Interviewer: How does a binder grip a surface where exposed methionine and aromatic rings lie among both acidic and basic side chains? That is the problem posed by this site on a DUF1493 family protein from Gammaproteobacteria.

The target is: MKPMLPTDDDTNIFFDKVVFLLQDNFGYSEVMASNLVHEYYEFFRDAESCDSINVPVQDDDFFFHESARGMALRIYYYLVLKADPDPHAFMKWRASLWRSKN

The starting minibinder is: MLSFREEKLQEVKNTKAALLKLKDDMNPLVYKEAMIELDLIEEDLLSVPAEPPEEVQDELKERIKIYTMVAYVEKKRKEKQ

The two are predicted to dock like this:
């Protein structure tokens, strides 16, 4: 199976899906969901911002490995819940959502 | 004949082994989160029946597939070097 390569069209499709999932899962308007996506993207690509909360920078290579649902949950966790930024805490929280659905 | 749980535990084990071989060549945050999620999937597999309901099976398959794809992509990237 070939990996999906980032392009302007693929990038737009990915972020459009993230915006939709923020609306569908959390009830945001399209404008608010779009602002959350842009805020997340700008914050986590900036080295000084990431240093301020002791997390690694998230570059395009990282985003290429993320699903749209995964990204929507990540945006909600970090920007709305403002919970423990440690990756283990985030991944544990995200996994708990799977368990609650079942 | 392996149960669903045993089969998926083996797939998790194989995927972790593949990622470990790629650790030094991949994005460190991607590696760290993949290993964390695979550990969480393993924990969930140990807490379900050997043959869970189809919906549970489908969700676990999808979670594992993400990381088998990560391992595949990273292996292909390394081969181009």
């Amino acid at each position: 199976m070939k990996p999906m390569l980032p392009t302007d069209d693929d990038t737009n499709i990915f972020f459009d899906k993230v915006v939709f999932l923020l609306q569908d899962n959390f009830g945001y308007s399209e404008v608010m969901a779009s602002n959350l996506v842009h805020e997340y993207y700008e914050f986590f690509r900036d080295a000084e911002s990431c240093d301020s909360i002791n997390v690694p920078v998230q570059d395009d290579d990282f985003f290429f490995h993320e699903s749209a649902r995964g990204m929507a949950l990540r945006i909600y966790y970090y920007l709305v819940l403002k919970a423990d930024p440690d990756p283990h805490a985030f991944m544990k929280w995200r996994a708990s959502l799977w368990r609650s659905k079942n | 004949m392996l149960s669903f749980r045993e089969e998926k535990l083996q797939e998790v084990k194989n995927t972790k082994a593949a990622l470990l071989k790629l650790k030094d060549d991949m994005n460190p945050l991607v590696y760290k989160e993949a290993m964390i999620e695979l550990d969480l999937i393993e924990e969930d597999l140990l807490s379900v029946p050997a043959e869970p309901p189809e919906e549970v099976q489908d969700e676990l398959k999808e979670r594992i597939k993400i990381y088998t794809m990560v391992a595949y992509v990273e292996k292909k990237r390394k081969e181009k070097q």

Designer: It has to cover greasy patches while finding partners for nearby charges. Every structure and outcome here is a computed prediction, with no binding measurements behind it.

Interviewer: The first trial changes Leu40 to Tyr in binder helix 2, where leucine rests against target Met91 and Ala95. Any binding benefit?

Designer: None, it's a predicted liability, so the starting design remains the current lead. No reliable bound arrangement emerges. The larger ring may not fit.

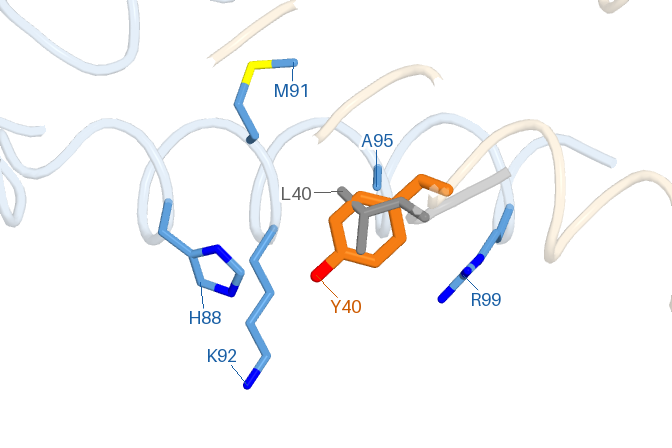
Leu40 to Tyr, with the old side chain gray, the new one orange, and target residues including Met91 and Ala95 blue. These views use one predicted model apiece and draw its polar contacts as dashes; some don't hold up in repeat predictions, and the text doesn't count them.

Interviewer: Binder loop residue Asn27 hydrogen-bonds to target Asp59 and Asp61. Tell me whether Asn27 to His gains or loses affinity.

Designer: It gains a great deal of predicted affinity and becomes the current lead. Histidine hydrogen-bonds to the target's Val57 backbone and lies against Phe62, while binder Glu37 and Tyr67 pick up target Arg94. A compact ring that both packs and hydrogen-bonds may seat the binder better.

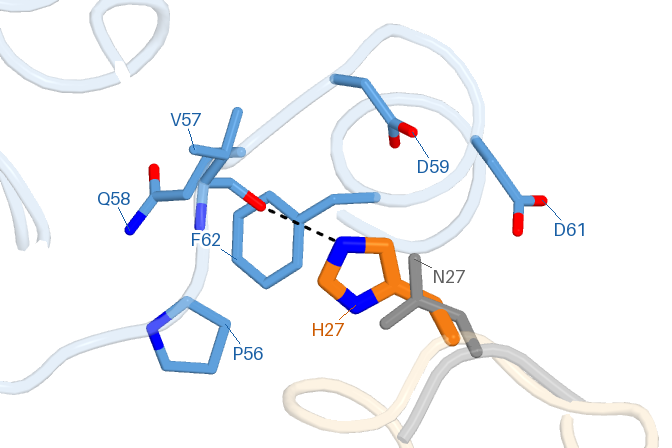
Asn27 to His, with target Val57, Asp59, Asp61 and Phe62.

Interviewer: In helix 3, binder Glu59 hydrogen-bonds to target Trp98 and Asn102 and pairs with Lys101. How does Glu59 to Ser alter recognition?

Designer: Predicted recognition is essentially unchanged, and the current lead stays. Serine keeps the Asn102 bond, and binder Glu62 now meets Trp98, perhaps offsetting the lost contacts.

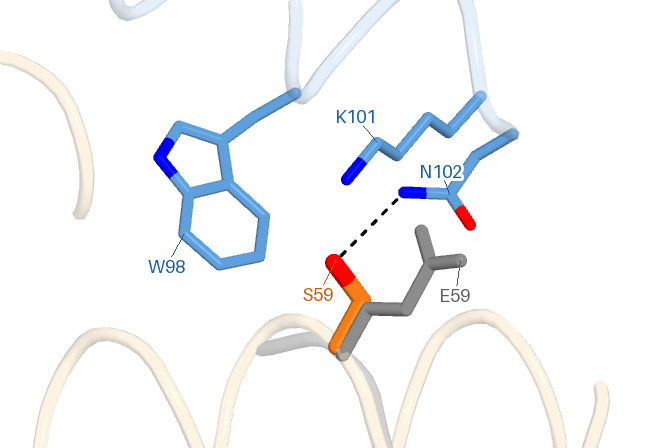
Glu59 to Ser, with target Trp98, Lys101 and Asn102.

Interviewer: Next, His27 to Asn reverses the loop substitution, alongside Ile36 to Ala and Asp44 to Glu in helix 2. Ile36 touches target Pro87, His88 and Met91; Asp44 touches target Trp98 and pairs with Arg99. Any benefit?

Designer: No, predicted binding is worse. Asparagine keeps the Val57 and Phe62 contacts, but alanine loses Pro87 and glutamate only grazes Arg99. Binder Glu37 and Glu43 also lose their salt bridges. No single substitution can be blamed.

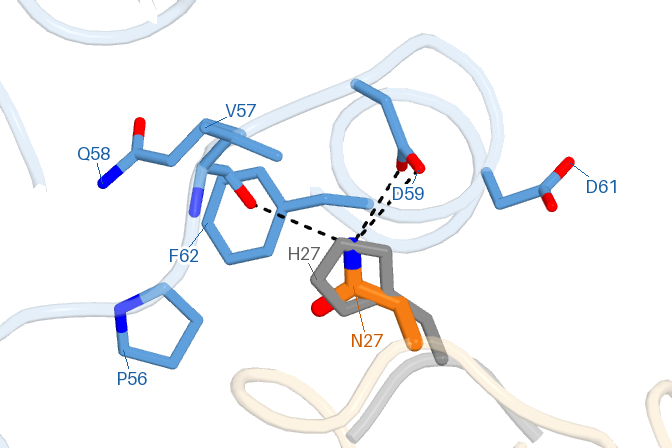
His27 to Asn, with target Val57, Asp59 and Phe62.

Interviewer: Now take Leu40 to Glu, Asp44 to Glu and Glu74 to Phe. Leu40 sits against target Met91 and Lys92, Asp44 pairs with target Arg99, and Glu74, in helix 3, hydrogen-bonds to target His65. Is affinity gained or lost?

Designer: Predicted affinity falls sharply, with no dependable model of the complex. Putting a charge against methionine could be costly, though this trial cannot separate the substitutions.

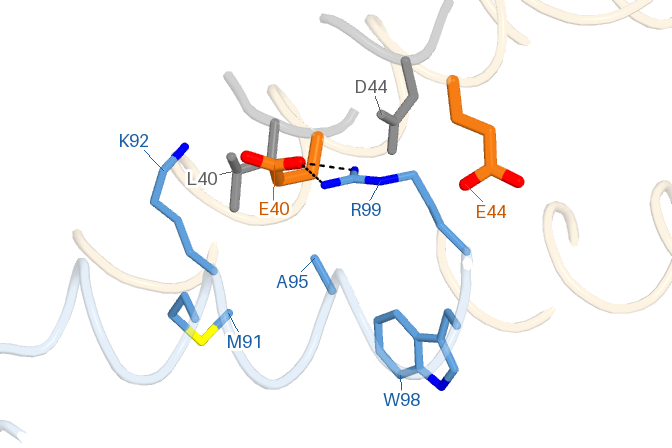
Leu40 to Glu and Asp44 to Glu, with target Met91, Lys92 and Arg99.

Interviewer: Binder Val30 touches target Phe62 and His65, Glu37 meets target Met91 and Arg94, and Arg63, over in helix 3, lies on target Trp98. How do Val30 to Leu, Glu37 to His and Arg63 to His alter recognition?

Designer: It worsens greatly in the prediction. Leu30 loses Phe62, and His37 touches Met91 and Trp98 but gives up the Arg94 salt bridge. His63 still reaches Trp98. Either loss might contribute.

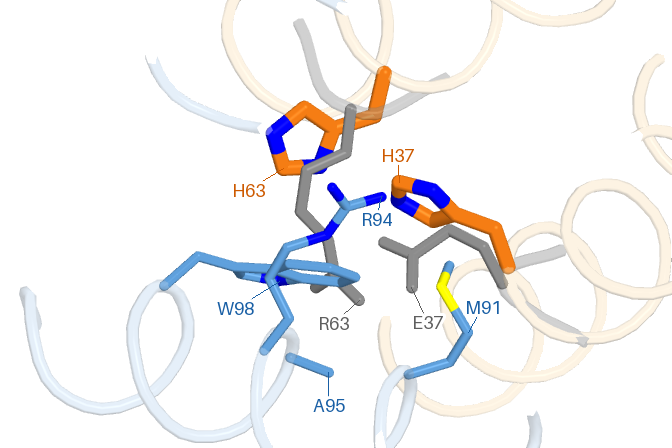
Glu37 to His and Arg63 to His, with target Met91, Arg94 and Trp98.

Interviewer: In helix 3, Glu59 to Ser returns with Val70 to Ile and Glu74 to Asp. Val70 and Glu74 both contact target His65, and Glu74 sits near the like charge of target Asp61. Any binding benefit?

Designer: Yes, a predicted benefit, and all three enter the current lead. Ser59 only brushes target Trp98 and Asn102, while Ile70 and Asp74 both nestle against His65. The shorter acid keeps its hydrogen bond and no longer approaches Asp61. That may ease repulsion, although its contribution isn't isolated.

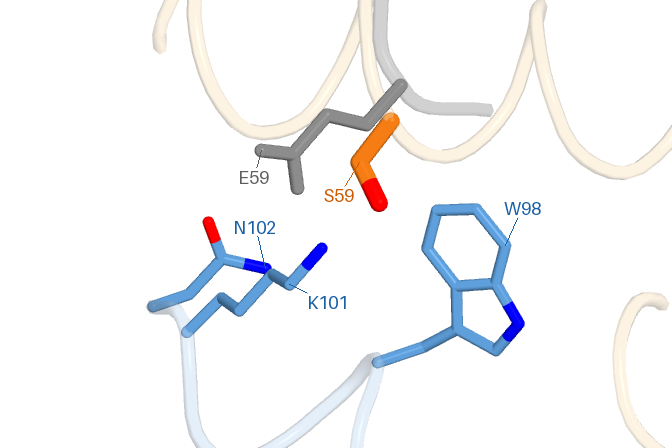
Glu59 to Ser, with target Trp98, Lys101 and Asn102.

Interviewer: Consider His27 to Arg, Leu29 to His and Glu37 to Trp. His27 holds target Val57 and Phe62; Leu29, in helix 2, touches target Pro56, Gln58, Phe62 and Pro87; Glu37 rests on target Met91. Does affinity rise or fall?

Designer: It is predicted to fall steeply, and the binder finds no convincing placement. Extra bulk or lost hydrophobic packing could be responsible, but there are no contacts to settle it.

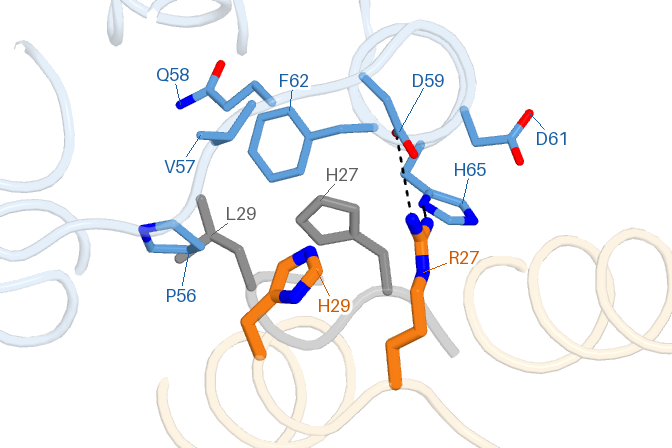
His27 to Arg and Leu29 to His, with target Pro56, Val57 and Phe62.

Interviewer: Binder Glu33, in helix 2, pairs with target Arg74 and touches Met91, but lies near target Glu66. What does Glu33 to Leu do to recognition?

Designer: Modelled recognition is much worse. Leucine contacts target Phe62, Pro87 and Met91, but the salt bridge goes, as does the bond from binder His27 to the target backbone. Added hydrophobic contact apparently cannot replace that charge pair.

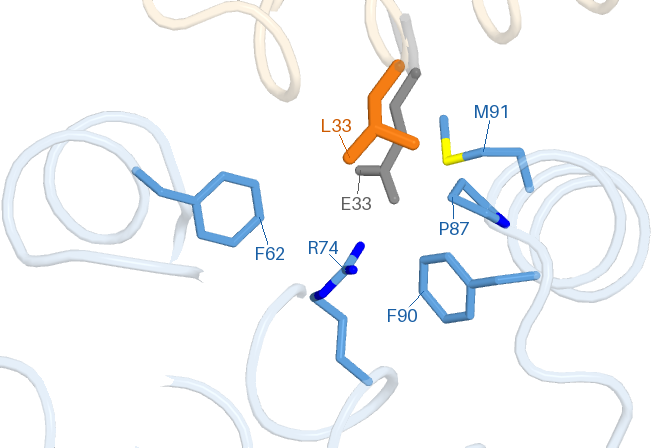
Glu33 to Leu, with target Phe62, Arg74, Pro87 and Met91.

Interviewer: Binder Leu29 spans target Pro56, Gln58, Phe62 and Pro87. Any benefit from Leu29 to Val?

Designer: None, it's a large predicted liability. Valine retains Pro56 and Phe62 but seems too short to reach the others.

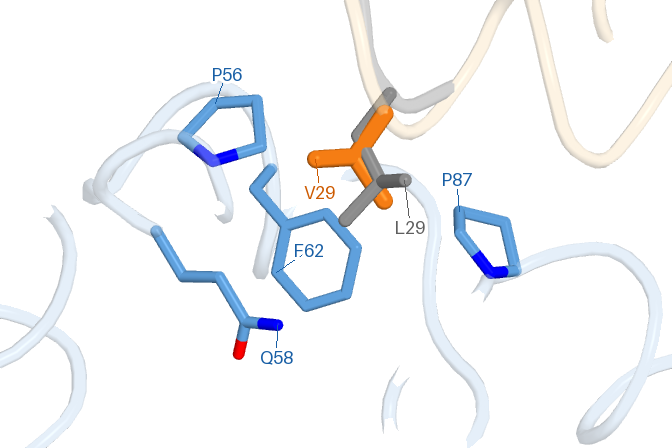
Leu29 to Val, with target Pro56, Gln58, Phe62 and Pro87.

Interviewer: Binder Ile36 leans on target His88 and Met91. Tell me whether Ile36 to Ser gains or loses affinity.

Designer: Neither; computed affinity is about the same, and the current lead keeps isoleucine. Serine still touches Met91 and hydrogen-bonds to His88, plausibly an even trade.

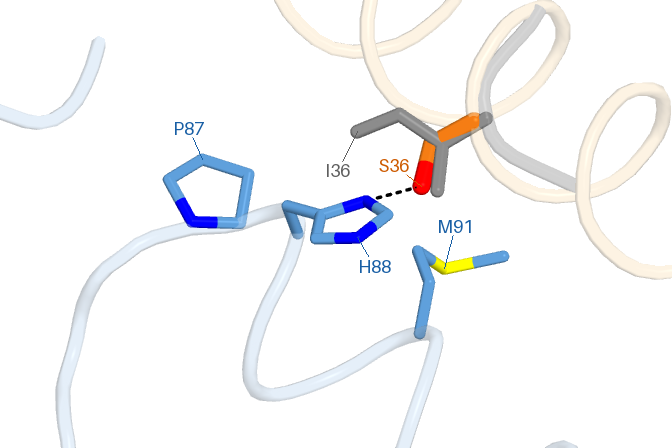
Ile36 to Ser, with target Pro87, His88 and Met91.

Interviewer: Back in the binder loop, how does His27 to Glu alter recognition at target Val57 and Phe62?

Designer: Predicted recognition deteriorates badly. Glutamate touches target Asp61 and Phe62 but loses the backbone bond and sits near target Asp59. This acidic stretch probably repels it. Binder Tyr67 also lets go of target Arg94.

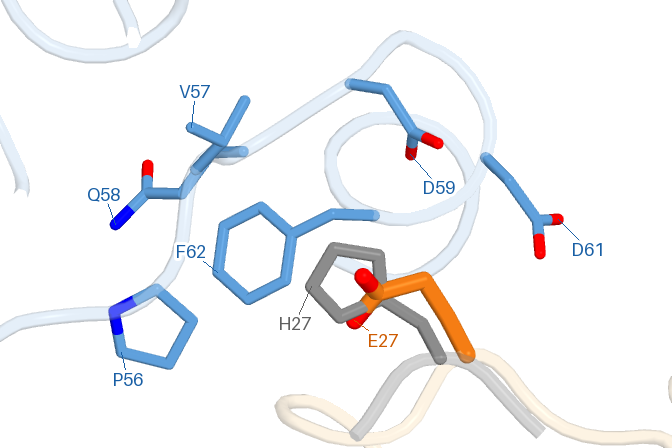
His27 to Glu, with target Val57, Asp59, Asp61 and Phe62.

Interviewer: Binder Glu33 and Asp44 pair with target Arg74 and Arg99 respectively, and Ser59 skims target Trp98. Does combining Glu33 to Ile, Asp44 to Glu and Ser59 to Tyr help?

Designer: No, binding is expected to be far weaker. Ile33 meets target Phe62 and Met91, and Tyr59 lies on Trp98, but both salt bridges vanish. That echoes Glu33 to Leu without proving the same cause.

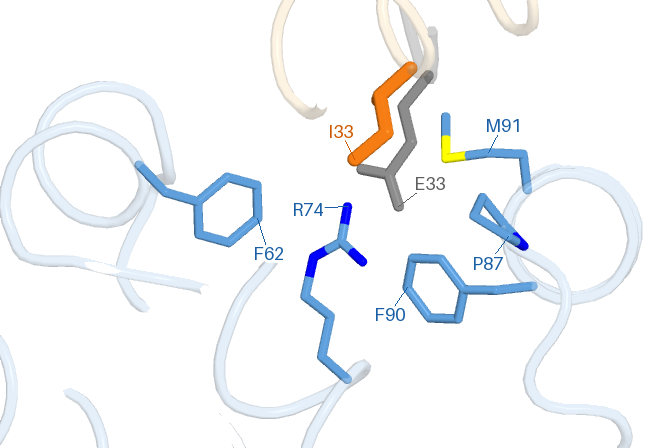
Glu33 to Ile, with target Phe62, Arg74 and Met91.

Interviewer: Binder Ile70 rests against target His65. Does Ile70 to Tyr gain or lose affinity?

Designer: It loses predicted affinity. Tyrosine keeps the contact and adds a hydrogen bond to the His65 backbone, but binder Asp74 now lies near target Asp61. Accommodating the ring may bring those acids together.

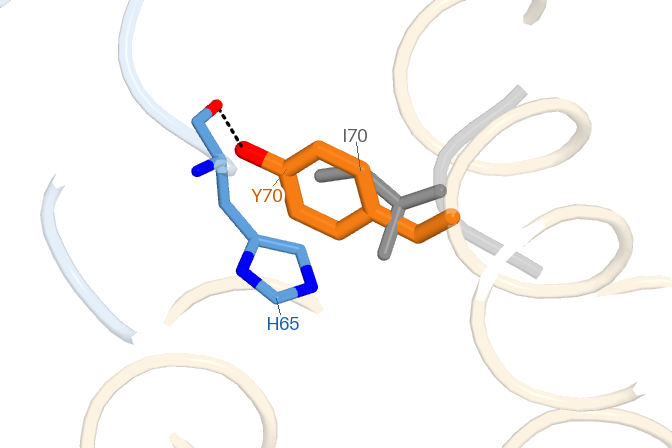
Ile70 to Tyr, with target His65.

Interviewer: In helix 2, binder Lys32 touches target Pro87. How does Lys32 to Gln affect recognition?

Designer: Modelled recognition hardly changes, and lysine stays. Glutamine touches Pro87 too, suggesting this contact needs no positive charge.

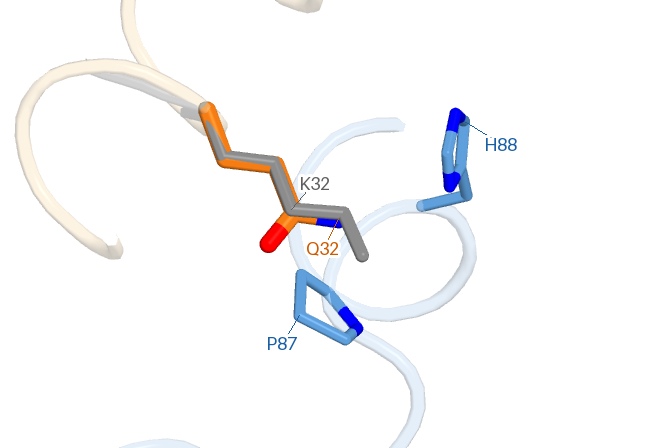
Lys32 to Gln, with target Pro87 and His88.

Interviewer: Binder Tyr67, in helix 3, hydrogen-bonds to target Arg94. Any benefit from Tyr67 to Ile?

Designer: None, the predicted cost is large. Isoleucine makes no lasting target contact, and binder Asp74 again approaches target Asp61. Tyrosine's reach and hydroxyl probably matter.

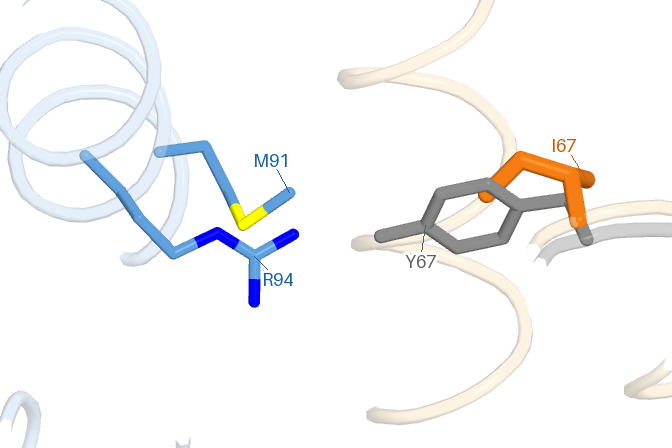
Tyr67 to Ile, with target Met91 and Arg94.

Interviewer: Leu29 to Ile keeps the size of the binder side chain lying among target Pro56, Gln58, Phe62 and Pro87. Is affinity gained or lost?

Designer: Lost, in the prediction, though less severely than with valine. Isoleucine reaches Pro87 but still misses Gln58. Branching next to the backbone seems to suit this spot less well than leucine's shape.

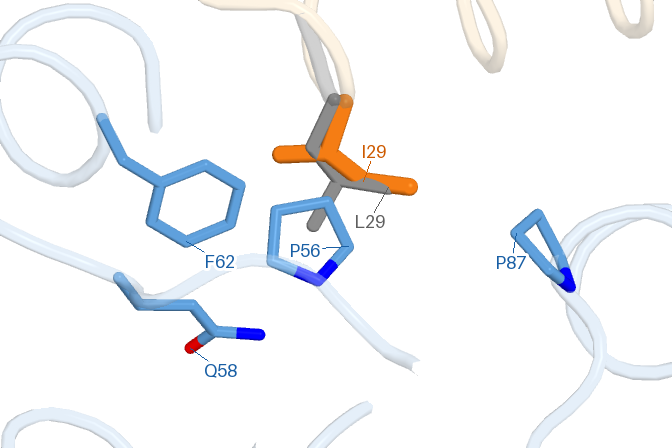
Leu29 to Ile, with target Pro56, Gln58, Phe62 and Pro87.

Interviewer: Binder Ile66, in helix 3, has no consistent contact with the target. How does Ile66 to Lys alter recognition?

Designer: Predicted recognition improves, making this the current lead. Lysine forms a salt bridge with target Glu66, which presumably outweighs its proximity to target Arg94. Binder Asp44 and Ser59 also engage target Trp98, while binder Glu62 leaves it.

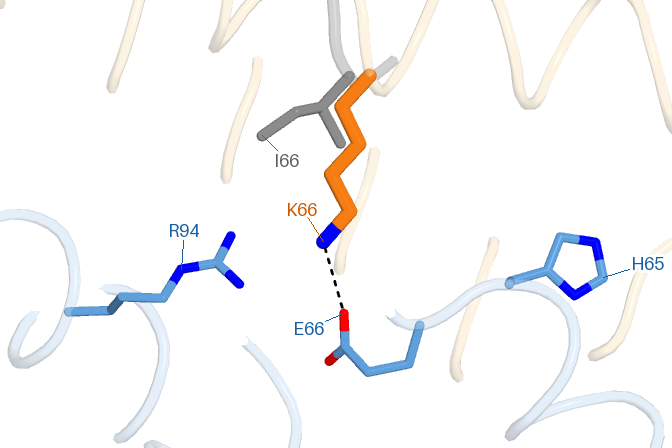
Ile66 to Lys, with target His65, Glu66 and Arg94.

Interviewer: Which design comes out best overall?

Designer: The one carrying Asn27 to His, Glu59 to Ser, Ile66 to Lys, Val70 to Ile and Glu74 to Asp. It is predicted to bind far better than the start, with a confidently modelled interface.

Its sequence is: MLSFREEKLQEVKNTKAALLKLKDDMHPLVYKEAMIELDLIEEDLLSVPAEPPEEVQDSLKERIKKYTMIAYVDKKRKEKQ

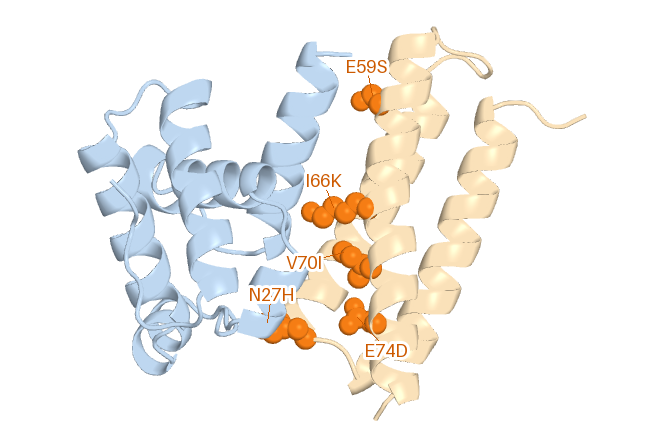
The final complex, with the target pale blue, the binder pale orange, and side chains that differ from the start as orange spheres.

Interviewer: So what does this target want from a binder?

Designer: Around target Phe62, the predictions favor histidine at binder position 27, bonding to the target backbone, and leucine at 29, with Val30 retained alongside. They favor keeping binder Leu40 against target Met91 and a moderately sized aliphatic side chain at 70 against target His65.

They also favor well-placed polar partners: binder Glu33 for target Arg74, binder Tyr67 for target Arg94, and binder Lys66 for target Glu66. The binder's acids at 37, 43 and 44 pair with target Arg94 and Arg99, and its Asp74 bonds to target His65, though none of these is tested alone. Binder positions 32, 36 and 59 tolerate the neutral polar replacements tried.

On the binder, the predictions argue against an acid at 27, valine or isoleucine at 29, tyrosine at 40 or 70, and trading the polar contacts at 33 or 67 for hydrophobic side chains.